Notes on a nanobody against an archease domain-containing protein from Melioribacter

The most distinctive residue of this site is an aspartate on a target strand that is otherwise greasy, flanked on both sides by isoleucine and leucine. A binder here has to cover oily side chains and still give that one negative charge a partner. The target is the archease domain-containing protein from Melioribacter, and the binder is a nanobody. Nothing below was measured: the structures are computed, and each change in binding reflects how a structure prediction model scored that variant's interface.

Target sequence: MPFKFIEHTADVAAEITGKSITEIFLAAFEAWKETVIEKEENPAGGKKEIDIAAQSYEALLVEFLSELNYLLFTKKWLCRNIPILDIIAEDDGLKLIASLEGGTIDPSSIKIEIKAVTFHNLKIEKDGDFYKTVIVFDI
Starting nanobody sequence: QVQLAESGGGLVQPGGSLRLSCSASGGEDLDGYVGWYRQAPGKQRELVASITDDIRTRTNYADSVKGRFTISRDNVEKRVYLEMNNLKPEDTAVYYCNALIDLDQYWGQGTQVTVSS

Computed backbone of the complex, before any changes:
């Protein structure tokens, strides 16, 4: 046989809780960053702003993390900190406005590549006084 | 079902002041995003002021009201306020409270503000 199929699936899942939706998004950002980056570097302060609209909190979260992932793996720009993250209502939907701090990185700082931020079983729920979710990264 | 209620509207002369209040039914907290919008007859509804959740609270104002209007949150009373000072005839509109509560979006029925000599 000139070839052999091998098992090739490695997903990273993060269970996230927070007292507010903003905390869910910030904790998801930290989970994403810890997944992709081996060591934090101290680059000169770069700033970027993002503005994302979606019809659900789950879609907004996926688009938010997907934008951070795009910046890192396509633009080689790591978001290290999010001093401003606002989730607001707009018409019948939601909007996320964020200020990002970060900079260009050496590819050698990357621990693992995330191919996609997924919707796999994604549900943000309130459990008592806390929100909870599980985000799955396709690696 | 949660309902939002606005109060504090009325008739006032130019240069006067009003304080609008927004609350949610059932004793629900207003600790997430709250926006005050207004709509004058024949015009589109516009954002006047907003306040984000109480973890990383930020406020935002339309240019037309900066320095005259102040949005604030009282977590004890479970209310969001819009303090309106130095009111002008162009501030005449129906004012609406918009809030994200838990995982849903809500609108109040509105309160009329009329600024007239």
């Amino acid at each position: 046989m000139p070839f052999k199929f091998i098992e090739h699936t490695a997903d990273v899942a993060a269970e996230i809780t927070g007292k507010s939706i903003t905390e869910i998004f910030l904790a998801a950002f930290e989970a994403w960053k810890e997944t992709v980056i081996e060591k934090e570097e101290n680059p000169a302060g770069g700033k970027k702003e993002i503005d994302i609209a979606a019809q659900s909190y789950e879609a907004l979260l996926v688009e938010f993390l997907s934008e951070l992932n795009y910046l890192l793996f396509t633009k080689k720009w790591l978001c290290r900190n999010i001093p401003i993250l606002d989730i607001i209502a707009e018409d019948d939907g939601l909007k996320l406005i964020a200020s990002l701090e970060g900079g260009t990185i050496d590819p050698s700082s990357i621990k693992i590549e995330i191919k996609a931020v997924t919707f796999h079983n994604l549900k943000i729920e309130k459990d008592g006084d806390f929100y909870k979710t599980v985000i799955v990264f396709d690696i | 079902q949660v309902q939002l209620a606005e109060s504090g509207g009325g008739l006032v002369q130019p240069g006067g002041s009003l304080r609008l209040s927004c609350s949610a039914s059932g004793g629900e907290d207003l600790d997430g995003y709250v926006g005050w919008y207004r709509q004058a007859p024949g015009k589109q509804r516009e954002l006047v002021a907003s306040i984000t959740d109480d973890i990383r609270t930020r406020t935002n104002y339309a240019d037309s009201v900066k320095g005259r209007f102040t949005i604030s949150r009282d977590n004890v009373e479970k209310r969001v306020y819009l303090e309106m000072n130095n009111l002008k005839p162009e501030d005449t509109a129906v004012y609406y409270c918009n809030a994200l509560i838990d995982l849903d979006q809500y609108w109040g029925q509105g309160t009329q503000v009329t600024v007239s000599s």

Residues are numbered sequentially along each chain, not by an antibody scheme. The aspartate is D86 of the target, in a strand running from I84 to A89. Beside it lie a second strand with G93 and L94, a greasy pocket formed by I21, Y57, I124 and Y131, and a lysine, K126, at the pocket's edge. In the starting model the nanobody's R58, in CDR2, formed a salt bridge with D86, and its D102, in CDR3, formed one with K126. Between these charged pairs, Y33 of CDR1 covered I88 and A89, L100 of CDR3 lay against I87, I88, A89 and L94, and L103 of CDR3 filled the pocket. Q105, also in CDR3, reached the backbone of D91 and G93. This was the first template.

The first variant, D54G + I55V, altered two neighbors in CDR2. D54 had no steady contact with the target, while I55 lay against S20 and E23. The pair is predicted to be beneficial, and it became the template. V55 now rested on P83, I84 and L85, G54 came only lightly near T22, L85 and D86, and T52 gained a hydrogen bond to D86. In exchange, D53 lost its hydrogen bond to T22, and R56 lost both its packing on L26 and its hydrogen bond to the backbone of I82. The likely gain is that a greasy side chain moved from polar neighbors to greasy ones, though the two changes were not separated.

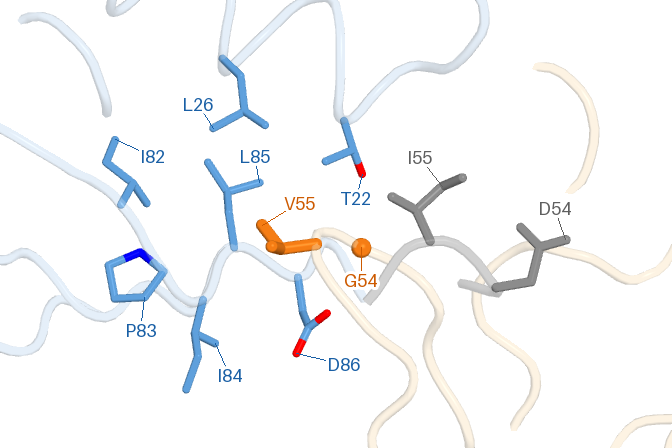
D54G + I55V near target residues P83, I84, L85 and D86, with the old side chains in gray, the new ones in orange and the target's residues in blue. These views use one predicted model apiece and draw its polar contacts as dashes; the text follows the consensus of the predictions, so the two can differ.

Next came Y33L + L103Q. In the template, Y33 covered I88 and A89, and L103 sat among I21, Y57, I124, E125 and Y131. This variant is predicted to be strongly deleterious, so the template was kept. The model no longer placed either new side chain with confidence, which leaves no new contacts to describe. A polar glutamine is probably a poor occupant for so greasy a pocket, but the share owed to Y33L is unknown.

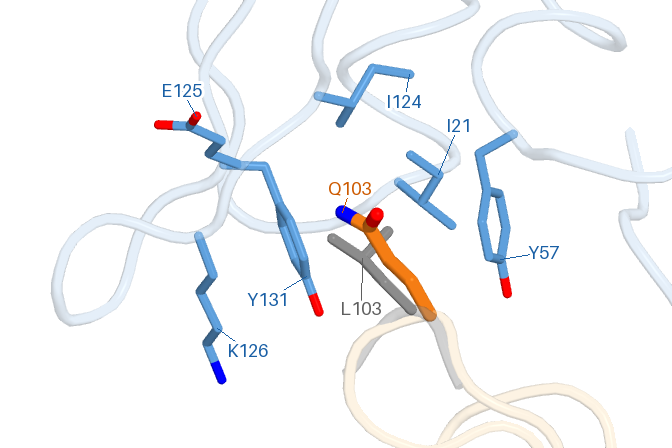
L103Q near target residues I21, Y57, I124 and Y131, with the variant laid onto the earlier design's pose.

G54E + R56Q returned to CDR2. G54 made only light contact with T22, L85 and D86, and R56 was just as loosely placed near P83, I84 and D86. Together the changes are predicted to be strongly deleterious, and the template stood. Q56 did gain a hydrogen bond to the backbone of L85, D53 regained its bond to T22, and Q105 bonded to the backbone of G93. But E54 found no steady partner, T52 lost its hydrogen bond to D86, and V55 came away from P83 and I84. One plausible reason is that a new negative charge was unwelcome close to D86.

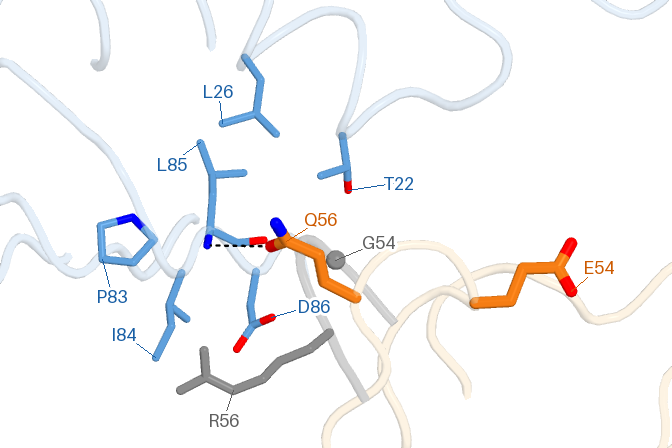
G54E + R56Q near target residues T22, P83, L85 and D86.

The variant L100I + D102G changed two CDR3 positions. L100 covered I87, I88, A89 and L94. D102 held K126 through a salt bridge and also formed a hydrogen bond with Y131. The outcome is predicted to be deleterious, plainly though not drastically, and the template did not change. I100 kept I88 and A89 but lost I87 and L94, G102 was left only near Y57 and Y131, and L103 lost its packing on I124. Glycine has no charge to offer K126, which probably accounts for part of the loss.

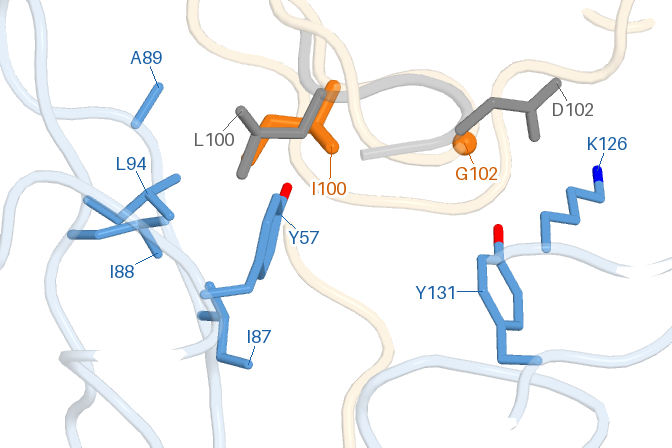
L100I + D102G near target residues I87, I88, L94, K126 and Y131.

Y33S + D102F paired a CDR1 change with one in CDR3. Y33 was the aromatic cover over I88 and A89, and D102 was still bound to K126 and Y131. The model rates this variant as strongly deleterious, so it was not carried forward. Neither new residue had a trustworthy position. Phenylalanine cannot form a salt bridge with K126, and serine is much smaller than tyrosine; either loss could have contributed.

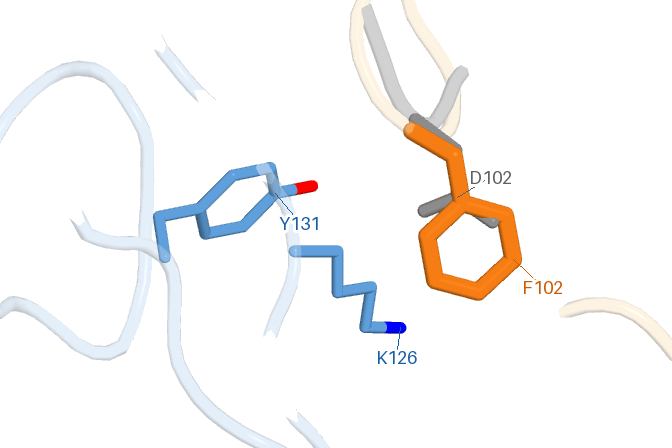
D102F near target residues K126 and Y131.

L100F + D102E made both side chains larger while keeping their general character, greasy at 100 and acidic at 102. The residues replaced were the leucine on I87, I88, A89 and L94 and the aspartate paired with K126. Even so, the variant is predicted to be strongly deleterious, and the template remained in place. No reliable contacts could be read for F100 or E102. Since the negative charge was retained, its loss cannot be the explanation; added size is a more likely one.

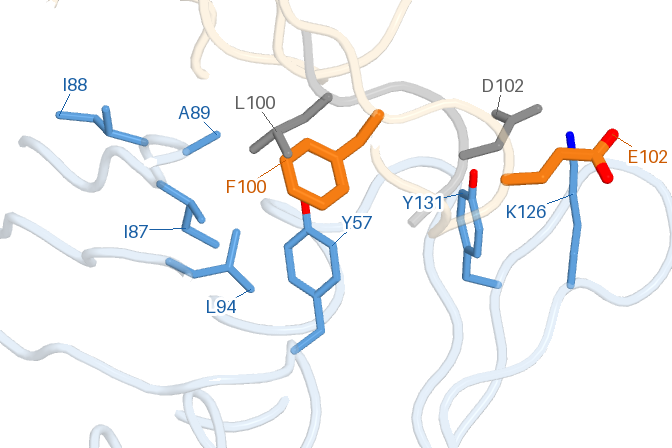
L100F + D102E near target residues I87, I88, L94, K126 and Y131.

In G54H + L103I, the glycine that lay lightly near T22, L85 and D86 became histidine, and the leucine in the pocket became isoleucine. This too is predicted to be strongly deleterious, and the template was retained. I103 kept Y57 but lost I21, I124, E125 and Y131. H54 hovered near K19 and S20, V55 left P83 and I84 for E23, T52 lost its bond to D86, D53 bonded to T22 again, and R56 went back to L26. Isoleucine is as greasy as leucine, so the difference in shape probably matters in the pocket, while the CDR2 rearrangement may have cost something as well.

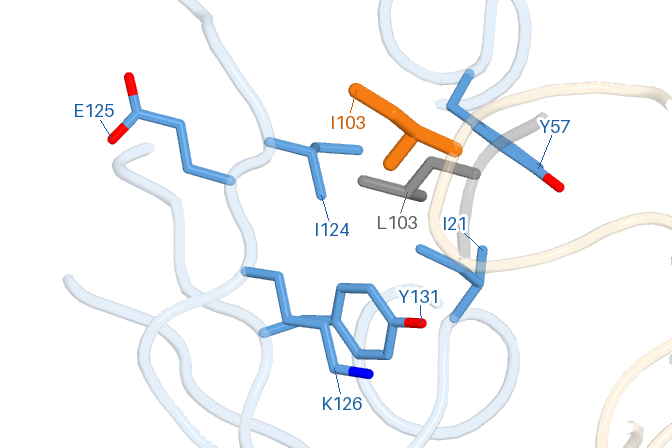
L103I near target residues I21, Y57, I124 and Y131.

G32Q + T52V touched CDR1 and CDR2. G32 had no steady contact, and T52 both packed against D86 and formed a hydrogen bond with it. The combination is predicted to be beneficial, and it became the new template. V52 gave up the hydrogen bond but lay against both D86 and I88, and Q32 came lightly near I21, Y57 and Y131. D102 lost its hydrogen bond to Y131 but kept its salt bridge with K126. Valine's greasier side chain may suit I88 better than threonine's, although Q32 could also have helped.

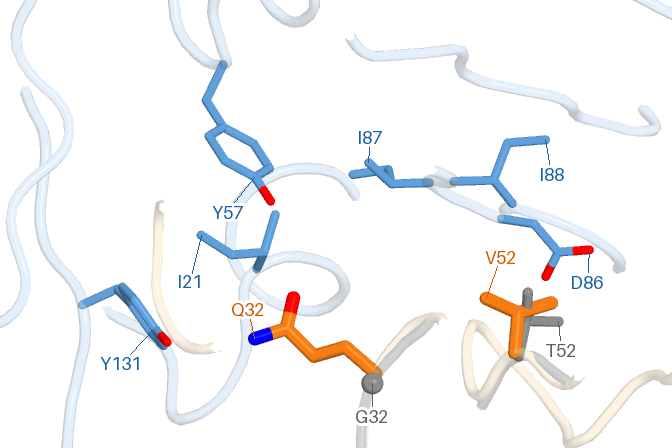
G32Q + T52V near target residues I21, Y57, D86, I88 and Y131.

Y33H + R58E came next, on this new template. Y33 still covered I88 and A89, and R58 lay against I84 while pairing with D86. The variant is predicted to be strongly deleterious, and the template was unchanged. H33 held on to I88 and A89 and even added a hydrogen bond to the backbone of A89. E58, however, placed one negative charge close to another at D86. That repulsion is the likeliest cause, although Y33H was not tried alone.

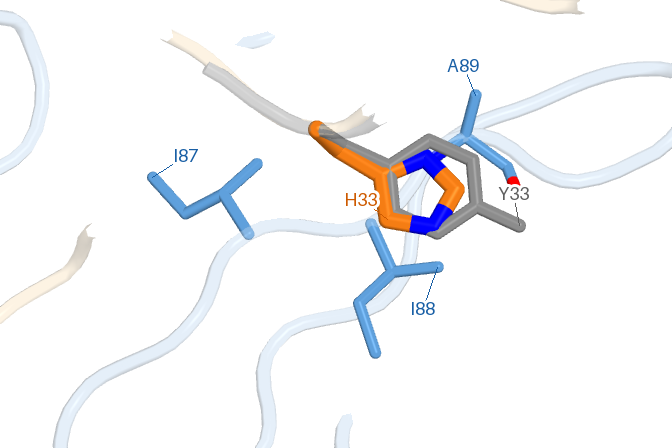
Y33H near target residues I87, I88 and A89.

With Y33I + D102I, both positions received a greasy, branched side chain. The tyrosine had lain on I88 and A89, and the aspartate had paired with K126. The prediction was again strongly deleterious, and the template held. The model gave no dependable placement for either isoleucine. At 102 the change removed the charge that answered K126, a likely part of the cost.

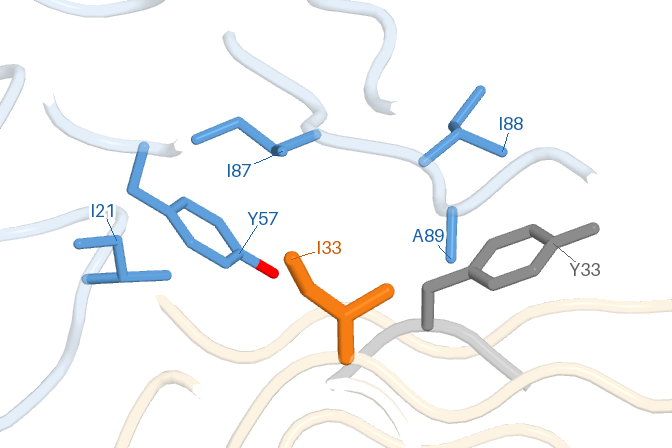
Y33I near target residues I87, I88 and A89.

G54N + L100I joined the CDR2 glycine, in light contact with T22, L85 and D86, to the CDR3 leucine resting on I87, I88, A89 and L94. It is predicted to be strongly deleterious, and the template stayed. Neither new side chain was positioned well enough to interpret. The contacts therefore do not explain the result, though asparagine does put a side chain where glycine had none.

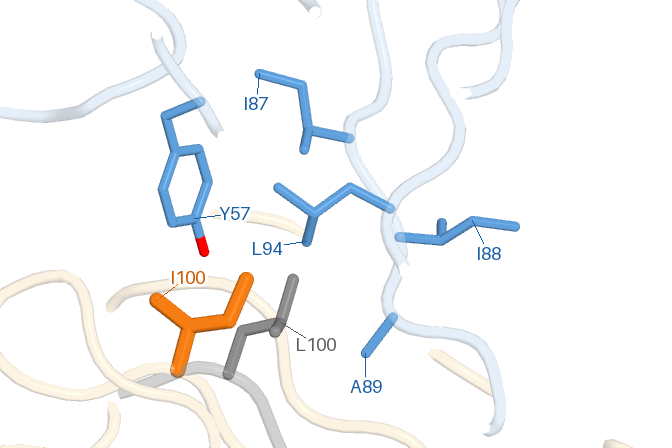
L100I near target residues I87, I88, A89 and L94.

For Y33D + R56K, the residues replaced were the tyrosine over I88 and A89 and an arginine that lay only loosely near P83, I84 and D86. The model scored the variant as strongly deleterious, leaving the template as it was. It offered no firm position for D33 or K56. Lysine preserves the positive charge at 56, whereas aspartate would bring a charge to a greasy patch, so Y33D is the more suspect change, without proof.

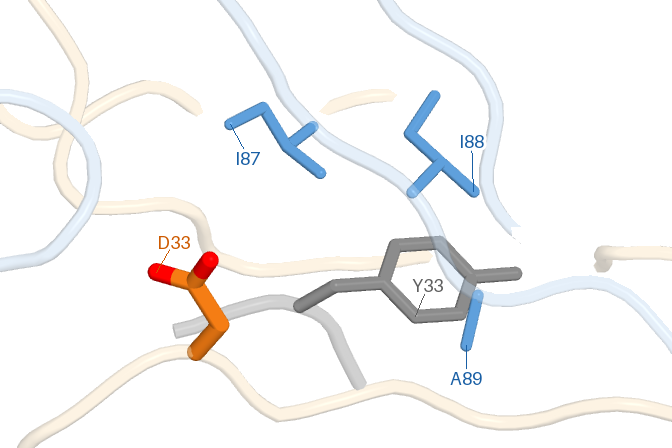
Y33D near target residues I87, I88 and A89.

G54S + L100Y tried a small polar residue at 54, where glycine made only light contact, and a large aromatic one at 100, where leucine covered I87, I88, A89 and L94. This is predicted to be strongly deleterious, and the template was not replaced. Both new residues were modelled too uncertainly to assign contacts. Tyrosine is bulkier and more polar than leucine, which may be too much for that greasy surface.

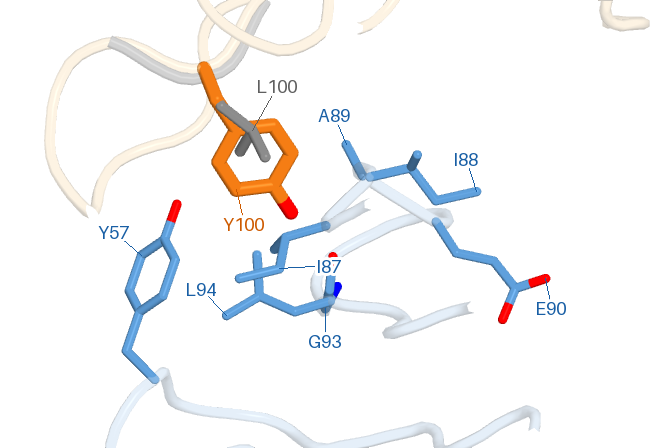
L100Y near target residues I87, I88, A89, G93 and L94, with the variant laid onto the earlier design's pose.

R58S + L103N affected two well-connected residues: the arginine on I84 and D86, and the leucine among I21, Y57, I124, E125 and Y131. The variant is predicted to be strongly deleterious, so the template persisted. No settled arrangement emerged for S58 or N103. Serine cannot replace the salt bridge to D86, and asparagine is polar in a greasy pocket; the trial does not show which mattered more.

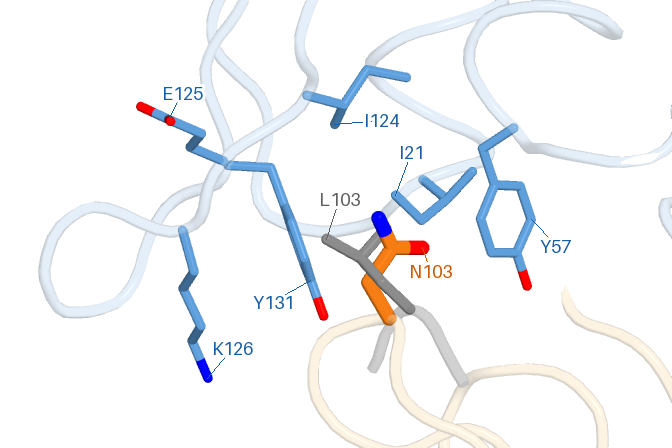
L103N near target residues I21, Y57, I124 and Y131.

G54M + L100I put a long, flexible, greasy side chain at 54 and once more exchanged the leucine on I87, I88, A89 and L94 for isoleucine. The pair is predicted to be strongly deleterious, and the template carried on. The positions of M54 and I100 were too uncertain to read. Methionine is far larger than glycine, which may have disturbed the loop, but no contact confirms it.

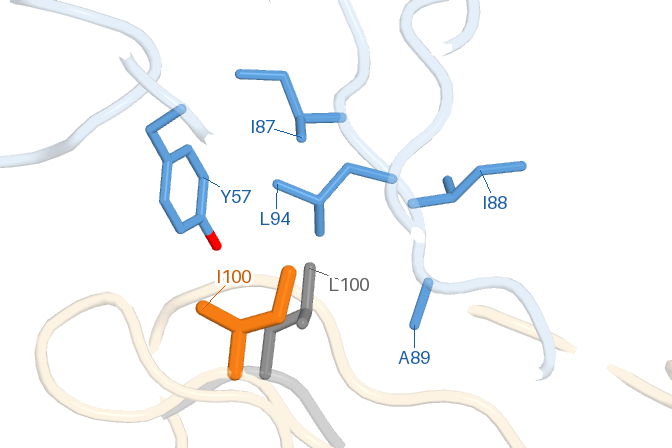
L100I near target residues I87, I88, A89 and L94.

L100V + D102V shortened the greasy side chain at 100 and replaced the acid facing K126 with a neutral one. The result is predicted to be strongly deleterious, and the template was kept. The model could not settle either valine. The missing charge at 102 is a reasonable suspect, with the smaller side chain at 100 a possible accomplice.

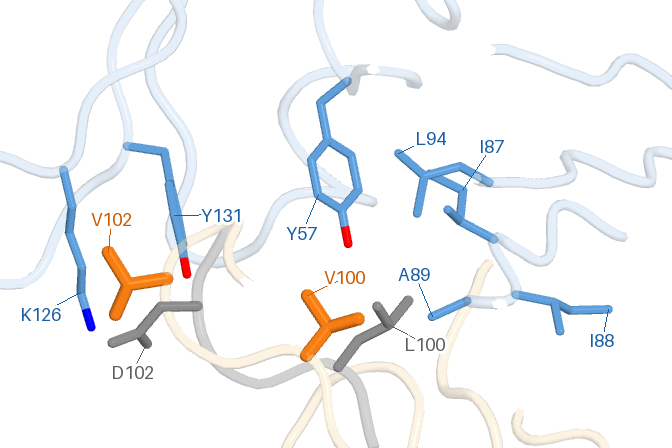
L100V + D102V near target residues I87, I88, L94 and K126.

Y33R + V52L altered adjoining parts of the surface: Y33 on I88 and A89, and V52 on D86 and I88. The prediction was strongly deleterious, and the template went unaltered. Neither R33 nor L52 had a convincing location. Leucine at 52 remains greasy, so the charge that arginine brings to the patch under Y33 looks the likelier problem, but the two were never split.

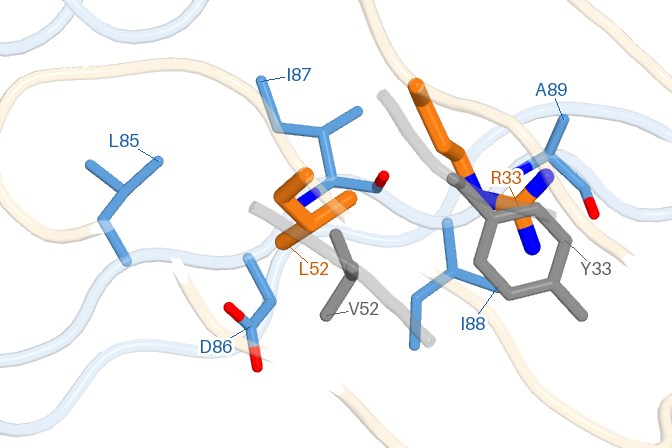
Y33R + V52L near target residues D86, I87, I88 and A89.

Y33L + G54W set leucine in place of the tyrosine on I88 and A89, and the largest natural side chain in place of the glycine near T22, L85 and D86. The variant is predicted to be strongly deleterious, and the template stood. Its contacts could not be read with any confidence. Tryptophan's bulk at 54 is a plausible cause, as is the loss of the aromatic ring at 33.

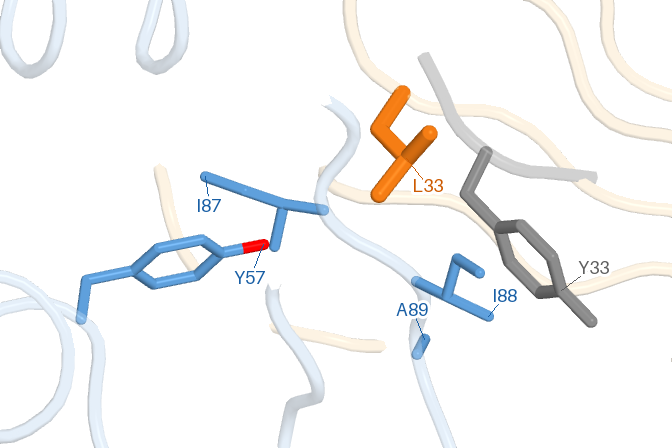
Y33L near target residues Y57, I87, I88 and A89.

With every variant scored, the best design was the template carrying G32Q, T52V, D54G and I55V. It is predicted to bind far better than the starting nanobody, and the model is confident of its interface. Whether it binds in reality is unknown.

Final nanobody sequence: QVQLAESGGGLVQPGGSLRLSCSASGGEDLDQYVGWYRQAPGKQRELVASIVDGVRTRTNYADSVKGRFTISRDNVEKRVYLEMNNLKPEDTAVYYCNALIDLDQYWGQGTQVTVSS

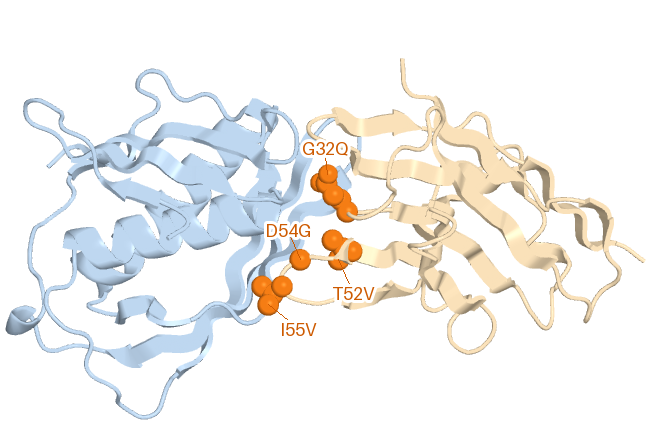
The whole final complex, with the target in pale blue, the nanobody in pale orange and the side chains that differ from the start as orange spheres.

Taken together, the predictions favor a binder that covers the greasy strand and answers the two charges beside it. Every variant combined two changes, so these lessons are leanings rather than proofs. On the strand, they favor tyrosine at 33 over I88 and A89: leucine, isoleucine, serine, histidine, aspartate and arginine all came out worse, always with a partner change. They favor leucine at 100 against I87, I88, A89 and L94, since isoleucine, valine, phenylalanine and tyrosine all appeared in losing pairs. Small greasy valines at 52 and 55 appeared in the winning pairs, and leucine at 52 in a losing one.

For the charges, the predictions favor arginine at 58 facing D86, where an acid is best avoided, and aspartate at 102 facing K126. Neutral replacements at 102 fared worse, and so did the longer glutamate, which suggests that size counts as well as charge. In the pocket of I21, Y57, I124 and Y131, leucine at 103 is favored; polar glutamine and asparagine did poorly, and so did isoleucine, despite being just as greasy.

Glycine at 54 is favored by the same kind of evidence, as every side chain put there afterward, whether acidic, polar or greasy, belonged to a losing pair. Glutamine at 32 came with a gain but made only light contact, so its value is unsettled. Arginine at 56 also touched the target lightly, and its two replacements were never tested alone. Q105, which rests on A89 in the final model, was never changed, so the predictions say nothing about alternatives there.